The target was the bacterial large ribosomal subunit protein uL22, with this sequence: MVSKALLKYTRTSPKKARVILDLIRGSGVEEAFATLASVKRRHAPIIAKLLKSAVANASEKGHTDTESLYIKEAYASQGPAIKRFRPRAMGRAYPRKRRTSHITLVLEERGL

The starting binder was a nanobody (VHH), with this sequence: QWQLVESGGGLVQAGGSLRLSCTASGFTISTYIMGWYRQTAGNEREWVAFIFSDGFAIYADSVKGRFTISRDNAKNTVYLQMNSLKPEDTAVYYCAAEKFEFSSDVVEVTEYWGQGTPVTVSS

Predicted starting complex, target first:
Amino acid sequence: MVSKALLKYTRTSPKKARVILDLIRGSGVEEAFATLASVKRRHAPIIAKLLKSAVANASEKGHTDTESLYIKEAYASQGPAIKRFRPRAMGRAYPRKRRTSHITLVLEERGL
Amino acid sequence: QWQLVESGGGLVQAGGSLRLSCTASGFTISTYIMGWYRQTAGNEREWVAFIFSDGFAIYADSVKGRFTISRDNAKNTVYLQMNSLKPEDTAVYYCAAEKFEFSSDVVEVTEYWGQGTPVTVSS
């Protein structure tokens, strides 16, 4: 494992996140950025930023040719549900529940 | 205080070339991811190219093979060489610098943005 990036509390269900993650798992970094740019899904830009942070971490350490990096693991974990209430003049509280996800990317160097 | 200043934009005929420059002051770009983004009226800003601190560059499919991003850390400047320009490349081009700092389980992001330089490609 060369680099790992975690994004907590993303406002999407794990199932919706996995649709995007399945497209990039196993891809080289350059290919993954191209794929994320072409996907017309609301959360693709956030995953692209997470990937950028993972690559930056590896690059900052100076031990890895970042061009050789690929996405070894990409997965979503269930996060806590966030309750929201919309106070109203009539005094009725209406609970709203939003699912969140934790998204993890693990980068590794390709072998020879 | 920090600043990113873009230059080199303007009007050019289709098929022509432009070179954009972005010079930083108040910080050193050597440890930053430098990038170019563009925005057309009524649309969200889209990435064009970015370059990691080790020189690894990644391009949007729409510009691959025509645009080249480069950095000159000694001059604290990043460039975008734009060749074979098309009318659909018409946009305001923004320079950005991003640095990710890792501490325990926290990732802190520093982002700097330029004011933009307009590019118009006529047919």

Residues are numbered sequentially along each chain, not by an antibody scheme. Every binding effect described here, like every structure, was predicted by computer rather than measured.

The site lay mainly on the target's helices. Near its middle, target F33, K52, V55 and A56 formed a surface covered by binder I33 from CDR1 and F50 and F52 from CDR2. Other CDR2 residues reached target E30, S59, T66 and E67. CDR3 laid two phenylalanines along the helix bearing target S53 and N57, and set two glutamates against target K49 and K52. From the nanobody's framework, Y37 hydrogen-bonded to target K52 and W47 rested on target A37.

Each candidate was made from the best design so far, called the incumbent, and compared with it. The starting binder was the first incumbent.

The first candidate carried S53Y and I58H, both in CDR2. Binder S53 had hydrogen-bonded to target S59, and I58 had lain against target E30 and F33. Predicted binding was greatly reduced. The candidate could not be placed reliably on the target, so its contacts were unknown. A tyrosine may have been too large for the serine's place, or a histidine too polar for the isoleucine's, but the pair could not distinguish these explanations.

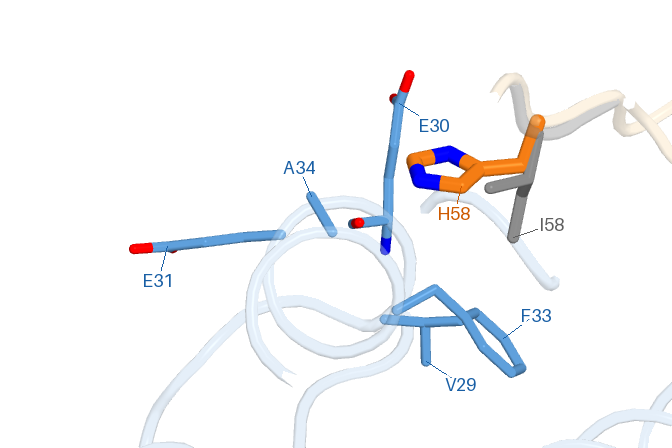
I58H, laid onto the incumbent's pose near target E30, F33 and A34, with the old side chain gray, the new one orange and target residues blue. These views use one predicted model apiece and draw its polar contacts as dashes; the description keeps to bonds found in a majority of the models.

Next, I58Y was paired with E98S in CDR3. The isoleucine had touched target E30 and F33, while the glutamate had formed salt bridges with target K49 and K52. The predicted effect was strongly negative, and no dependable binding geometry emerged. Serine is short and uncharged, so losing the salt bridges was a plausible cause, although the larger ring at position 58 could also have contributed.

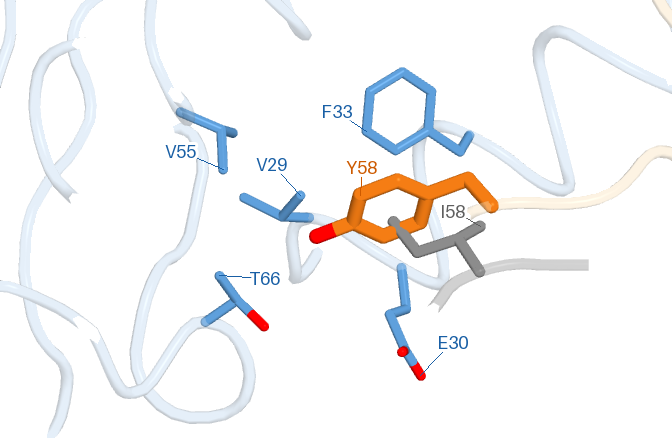
I58Y beside target V29, E30, F33, V55 and T66.

The single mutation F56L replaced a CDR2 ring that had rested on target T66 and E67. It was predicted to be very harmful, and it left the binder's placement uncertain. Because leucine is also hydrophobic, the result suggested that this position needed the reach or the flat face of an aromatic ring.

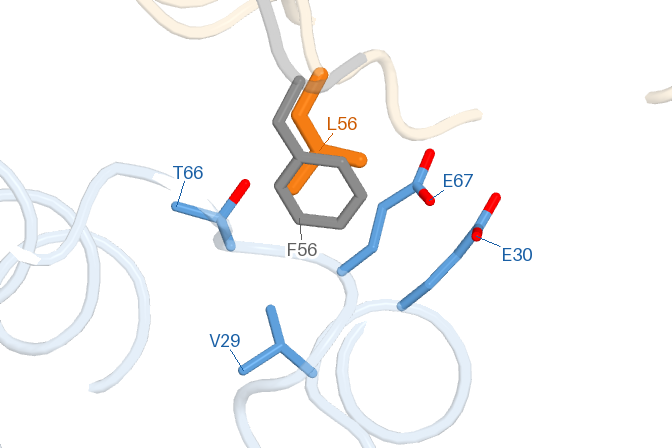
F56L with target V29, E30, T66 and E67.

Another candidate combined I33M in CDR1 with F100T in CDR3. Binder I33 had contacted target K52 and A56, and F100 had contacted target K52 and S53. Predicted binding was sharply reduced, with no trustworthy complex to inspect. Both mutations altered the surroundings of the same target lysine, one by lengthening a side chain and the other by removing a ring, and either could have disturbed the fit.

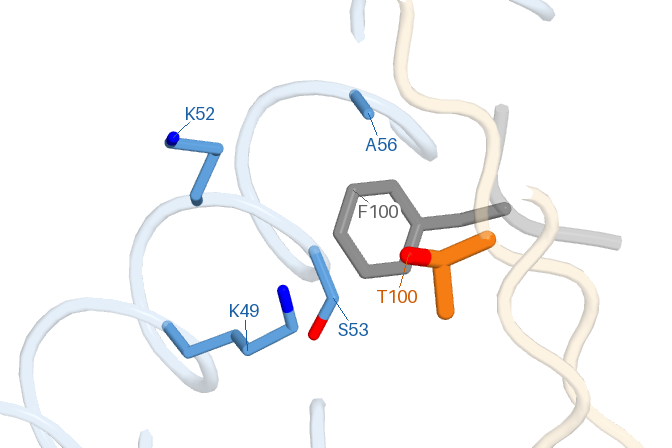
F100T, superimposed on the incumbent's pose, with target K49, K52, S53 and A56.

I58R was then tried alone, at the CDR2 position that had leaned on target E30 and F33. Its predicted effect was large and negative. An arginine might have been expected to pair with target E30, but the model was too uncertain to show any such bridge. Probably a long, charged side chain was a poor substitute for compact hydrocarbon beside target F33.

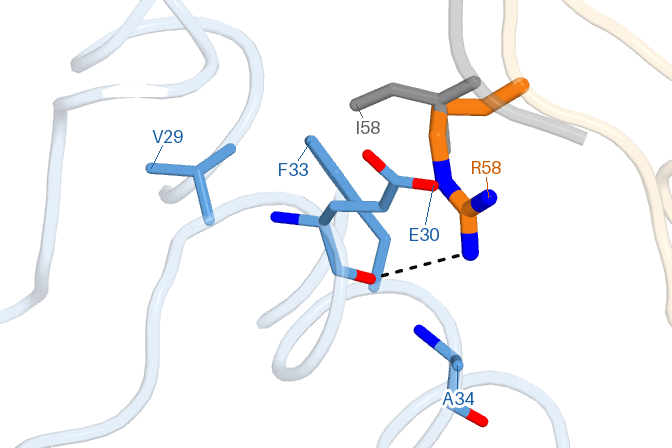
I58R near target V29, E30, F33 and A34.

D54P in CDR2 came together with E111R in CDR3. The aspartate had touched and hydrogen-bonded to target T66, and the glutamate had made a salt bridge with target K49. The pair was predicted to be harmful, and its new contacts could not be established. Proline cannot make the aspartate's hydrogen bond and restricts the backbone, while arginine would bring a positive charge toward a lysine. Either could have accounted for the loss.

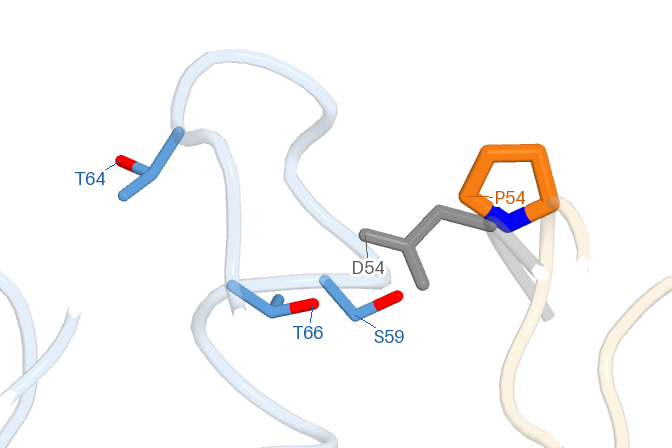
D54P, overlaid on the incumbent's pose, with target S59, T64 and T66.

The mutation I33Y put an aromatic ring in CDR1, where isoleucine had met target K52 and A56. Predicted binding was reduced by a wide margin, and the nanobody had no well-defined position on the target. The likely reason was crowding, since a tyrosine would need considerably more room against the helix.

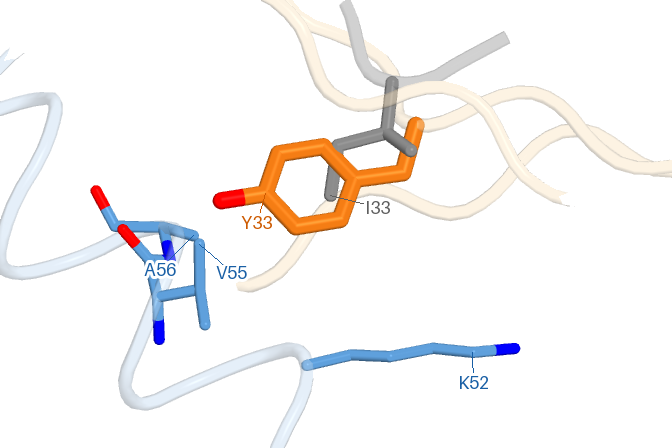
I33Y facing target K52, V55 and A56.

I58V and E98Y formed the following candidate. Binder I58 had sat against target E30 and F33, and E98 had paired with target K49 and K52. Together they were predicted to be very harmful, and no reliable complex was obtained. Valine is only one carbon smaller than isoleucine, whereas tyrosine removed a charge and added bulk. Chemistry therefore pointed to E98Y, though this candidate did not isolate it.

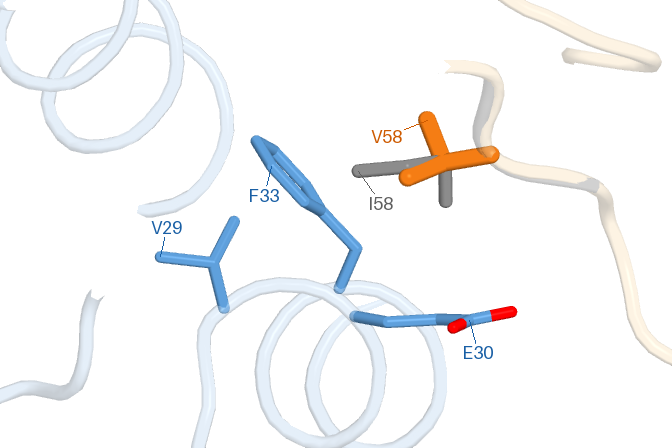
I58V, laid onto the incumbent's pose, beside target V29, E30 and F33.

F56Y added a hydroxyl to the CDR2 ring that had lain on target T66 and E67. Predicted binding was essentially unchanged, and the incumbent kept its phenylalanine. The tyrosine preserved those contacts and also touched target V55. Set beside F56L, this suggested that the ring was the useful feature and that the hydroxyl brought no net benefit.

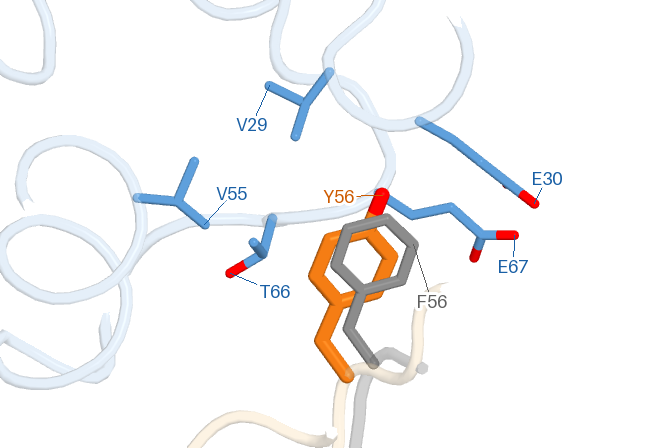
F56Y among target V29, E30, V55, T66 and E67.

S53W in CDR2 was tested with E98Q in CDR3. The binder's serine had made a hydrogen bond to target S59, and its glutamate had bridged to target K49 and K52. The predicted effect was strongly negative, with the geometry too uncertain for contacts to be read. Glutamine keeps glutamate's shape without its charge, so the lost salt bridges may have mattered, but so may the bulk of tryptophan.

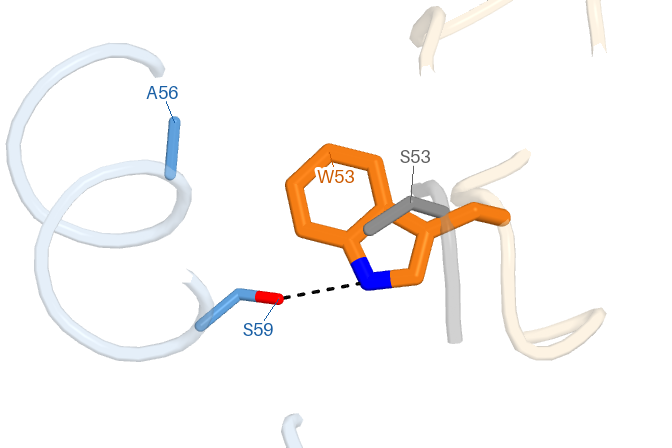
S53W on the binder, next to target A56 and S59.

Then came F52Y in CDR2 with E111R in CDR3. Binder F52 had been surrounded by target F33, K52, V55 and A56, and E111 had paired with target K49. Predicted binding was reduced, and the candidate could not be positioned with confidence. A hydroxyl may have been costly to bury in largely nonpolar surroundings, and the reversed charge may have repelled target K49.

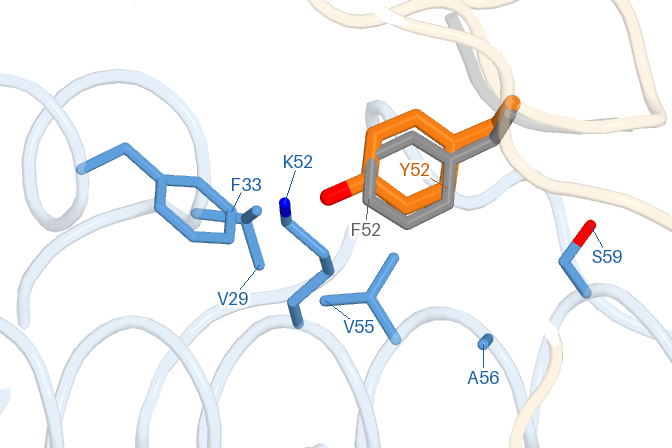
F52Y, superimposed on the incumbent's pose, with target F33, K52, V55 and A56.

F100P changed the CDR3 residue whose ring had covered target K52 and S53. This mutation was predicted to be highly harmful, and it gave no credible arrangement of the two proteins. Proline both removed the broad aromatic surface and constrained the backbone, so poorer packing and an altered loop shape were both possible causes.

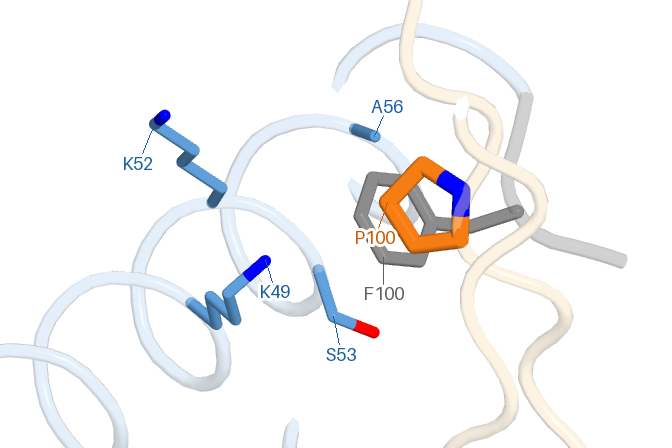
F100P alongside target K49, K52, S53 and A56.

I33V shortened the CDR1 side chain that had pressed on target K52 and A56. Predicted binding was greatly improved, and this candidate became the incumbent. The valine only grazed those two residues, but new hydrogen bonds to target S59 appeared in CDR2, from the backbone of binder S53 and from both the backbone and side chain of D54. The smaller residue probably let the neighboring loop settle closer to the helix. Limited room at position 33 would also fit the results with tyrosine and with the methionine-containing pair.

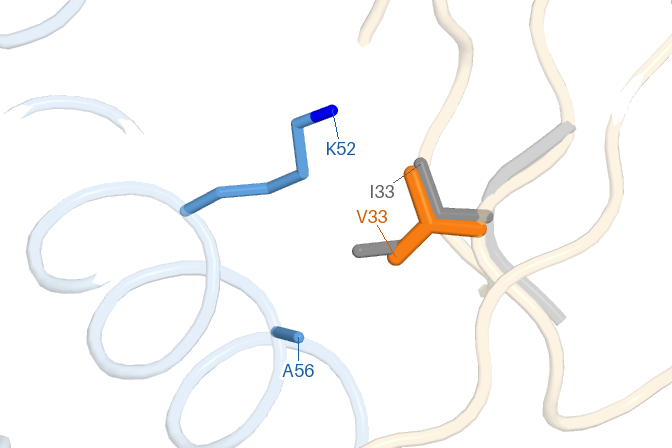
I33V opposite target K52 and A56.

With V33 carried forward, F52Y in CDR2 was combined with D105S in CDR3. In this incumbent, binder F52 had touched target K52, V55 and A56, and D105 had formed a salt bridge with target K8. The predicted effect was strongly negative, and the new contacts could not be determined. Both candidates containing F52Y had fared poorly, which cast suspicion on the hydroxyl. Each had also altered a salt-bridging residue, however, so the cause remained open.

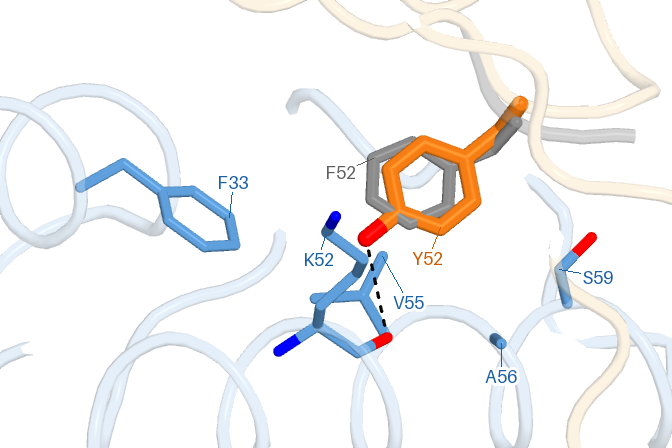
F52Y amid target F33, K52, V55, A56 and S59.

F56L was also tried in the V33 incumbent, where the phenylalanine had contacted target V55, T66 and E67. Predicted binding was much reduced. The leucine still touched target T66 and E67 but no longer reached V55, and the backbone hydrogen bond from binder S53 to target S59 disappeared. The ring thus seemed to help seat the CDR2 loop, a job that tyrosine could apparently do and leucine could not.

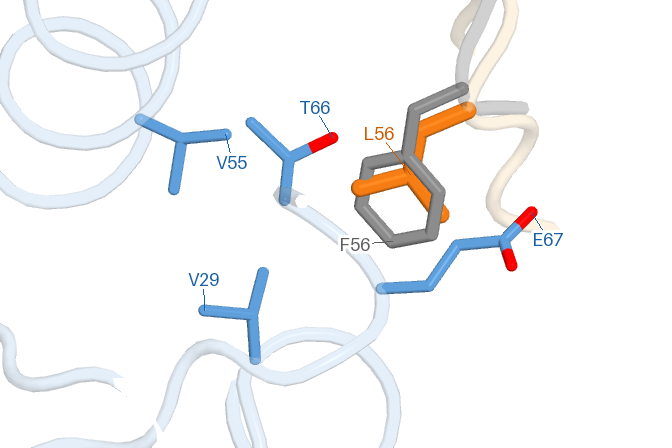
F56L beside target V29, V55, T66 and E67.

F100V put a small branched side chain in CDR3, where the ring had by now spanned target K49, K52, S53 and A56. It was predicted to be very harmful, and the complex was too poorly defined to interpret. Valine lacks proline's backbone ring, so the simplest explanation covering both, and consistent with the threonine-containing pair, was the loss of a large flat surface against the helix.

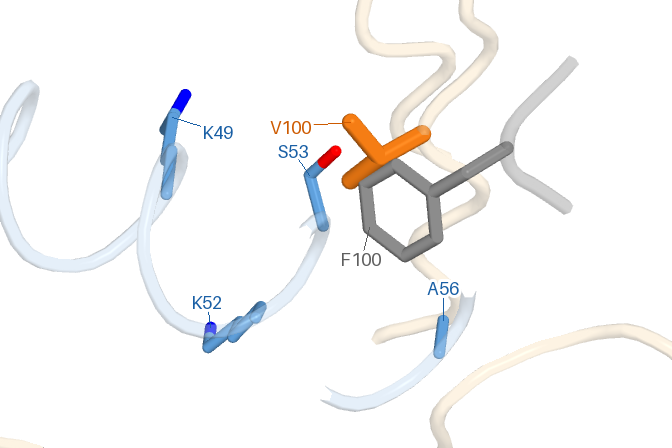
F100V with target K49, K52, S53 and A56.

V106G removed a CDR3 side chain that had made no lasting contact with the target. The predicted effect was positive, and G106 joined V33 in a new incumbent. The glycine itself only brushed target L6, but its neighbor, binder V107, gained a backbone-to-backbone hydrogen bond with that strand residue. Glycine allows backbone angles that valine disfavors, and this freedom may have let the loop line up with the target's strand.

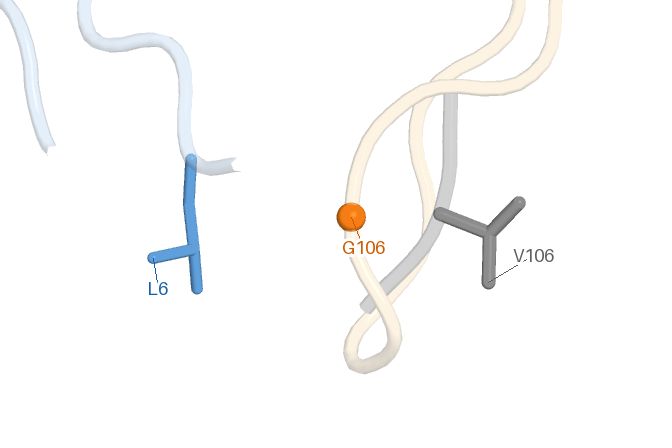
V106G near target L6.

On that background, I58V in CDR2 was paired with F102H in CDR3. The isoleucine had contacted target E30 and F33, and the phenylalanine target S53 and N57. The pair was predicted to be helpful, and both mutations were kept. Binder V58 touched only target F33. H102 retained the old ring's contacts, added target A5 and hydrogen-bonded to the backbone of target S53, while binder F52 regained contact with target F33. Histidine may have suited this polar spot by offering a ring that could also hydrogen-bond, but neither mutation was tested alone, so the gain belonged to the pair.

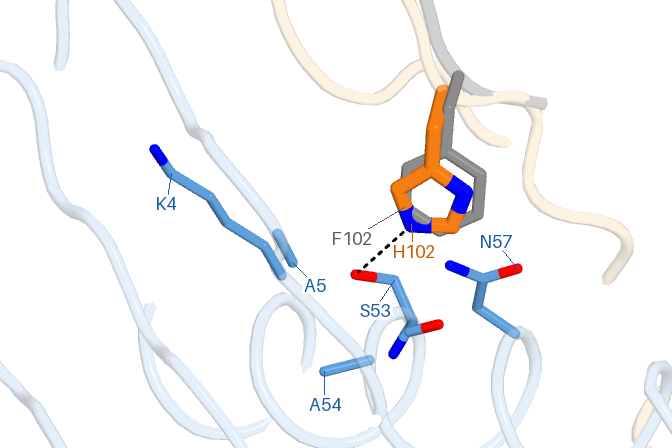
F102H among target K4, A5, S53, A54 and N57.

A57L enlarged a CDR2 residue that had had no consistent contact with the target. It was predicted to be harmless but brought no clear gain, so the incumbent kept its alanine. The leucine found no stable partner on the target either, presumably because the side chain pointed away from the interface.

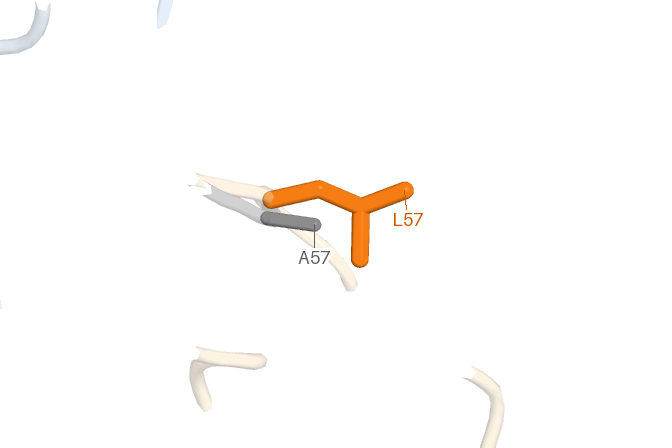
A57L, with no target residue close enough to be drawn.

The best design overall carried I33V, I58V, F102H and V106G. Its predicted binding was greatly improved over the start, and its interface was modelled with confidence.

Its sequence was: QWQLVESGGGLVQAGGSLRLSCTASGFTISTYVMGWYRQTAGNEREWVAFIFSDGFAVYADSVKGRFTISRDNAKNTVYLQMNSLKPEDTAVYYCAAEKFEHSSDGVEVTEYWGQGTPVTVSS

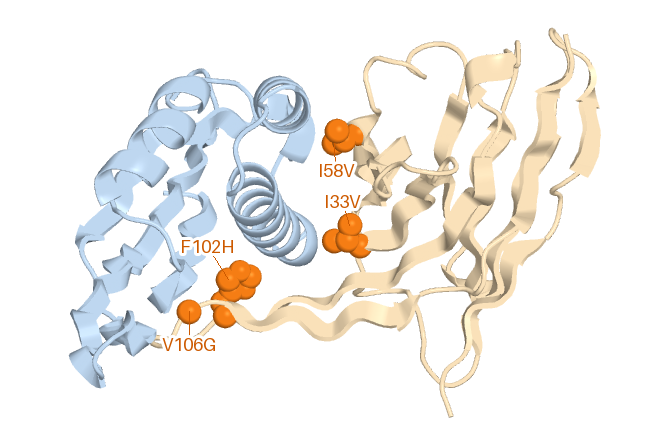
The whole final complex, with the target pale blue, the binder pale orange and the side chains that differ from the start as orange spheres.

Taken together, the predictions favored a binder that covered the target's helices with aromatic rings. Binder W47, F50 and F52 gathered around target F33, F56 reached target V29, V55, T66 and E67, and F100 lay along the helix from target K49 to A56. The evidence was clearest at binder position 56, which accepted phenylalanine or tyrosine but not leucine, and at position 100, where proline and valine were each very harmful to predicted binding. Beside these rings, the predictions favored compact nonpolar residues: valine at binder position 33, and valine or isoleucine at 58. Tyrosine at 33 and arginine at 58 were substitutions to avoid.

Around that core, the predictions favored matched polar groups. Binder S53 and D54 hydrogen-bonded to target S59, D54 also to target T66, and Y37 to target K52. The acidic E98 paired with target K49 and K52, and E111 with target K49. Bulky residues at binder position 53, proline at 54, tyrosine at 52, loss of charge at 98 and charge reversal at 111 all appeared only in candidates with reduced predicted binding, though always alongside a second mutation, so those cautions were less firm. Toward the target's strand, the favored design had a ring able to hydrogen-bond at binder position 102 and a glycine at 106, with the backbone of binder S104 and V107 bonding to target K8 and L6, respectively.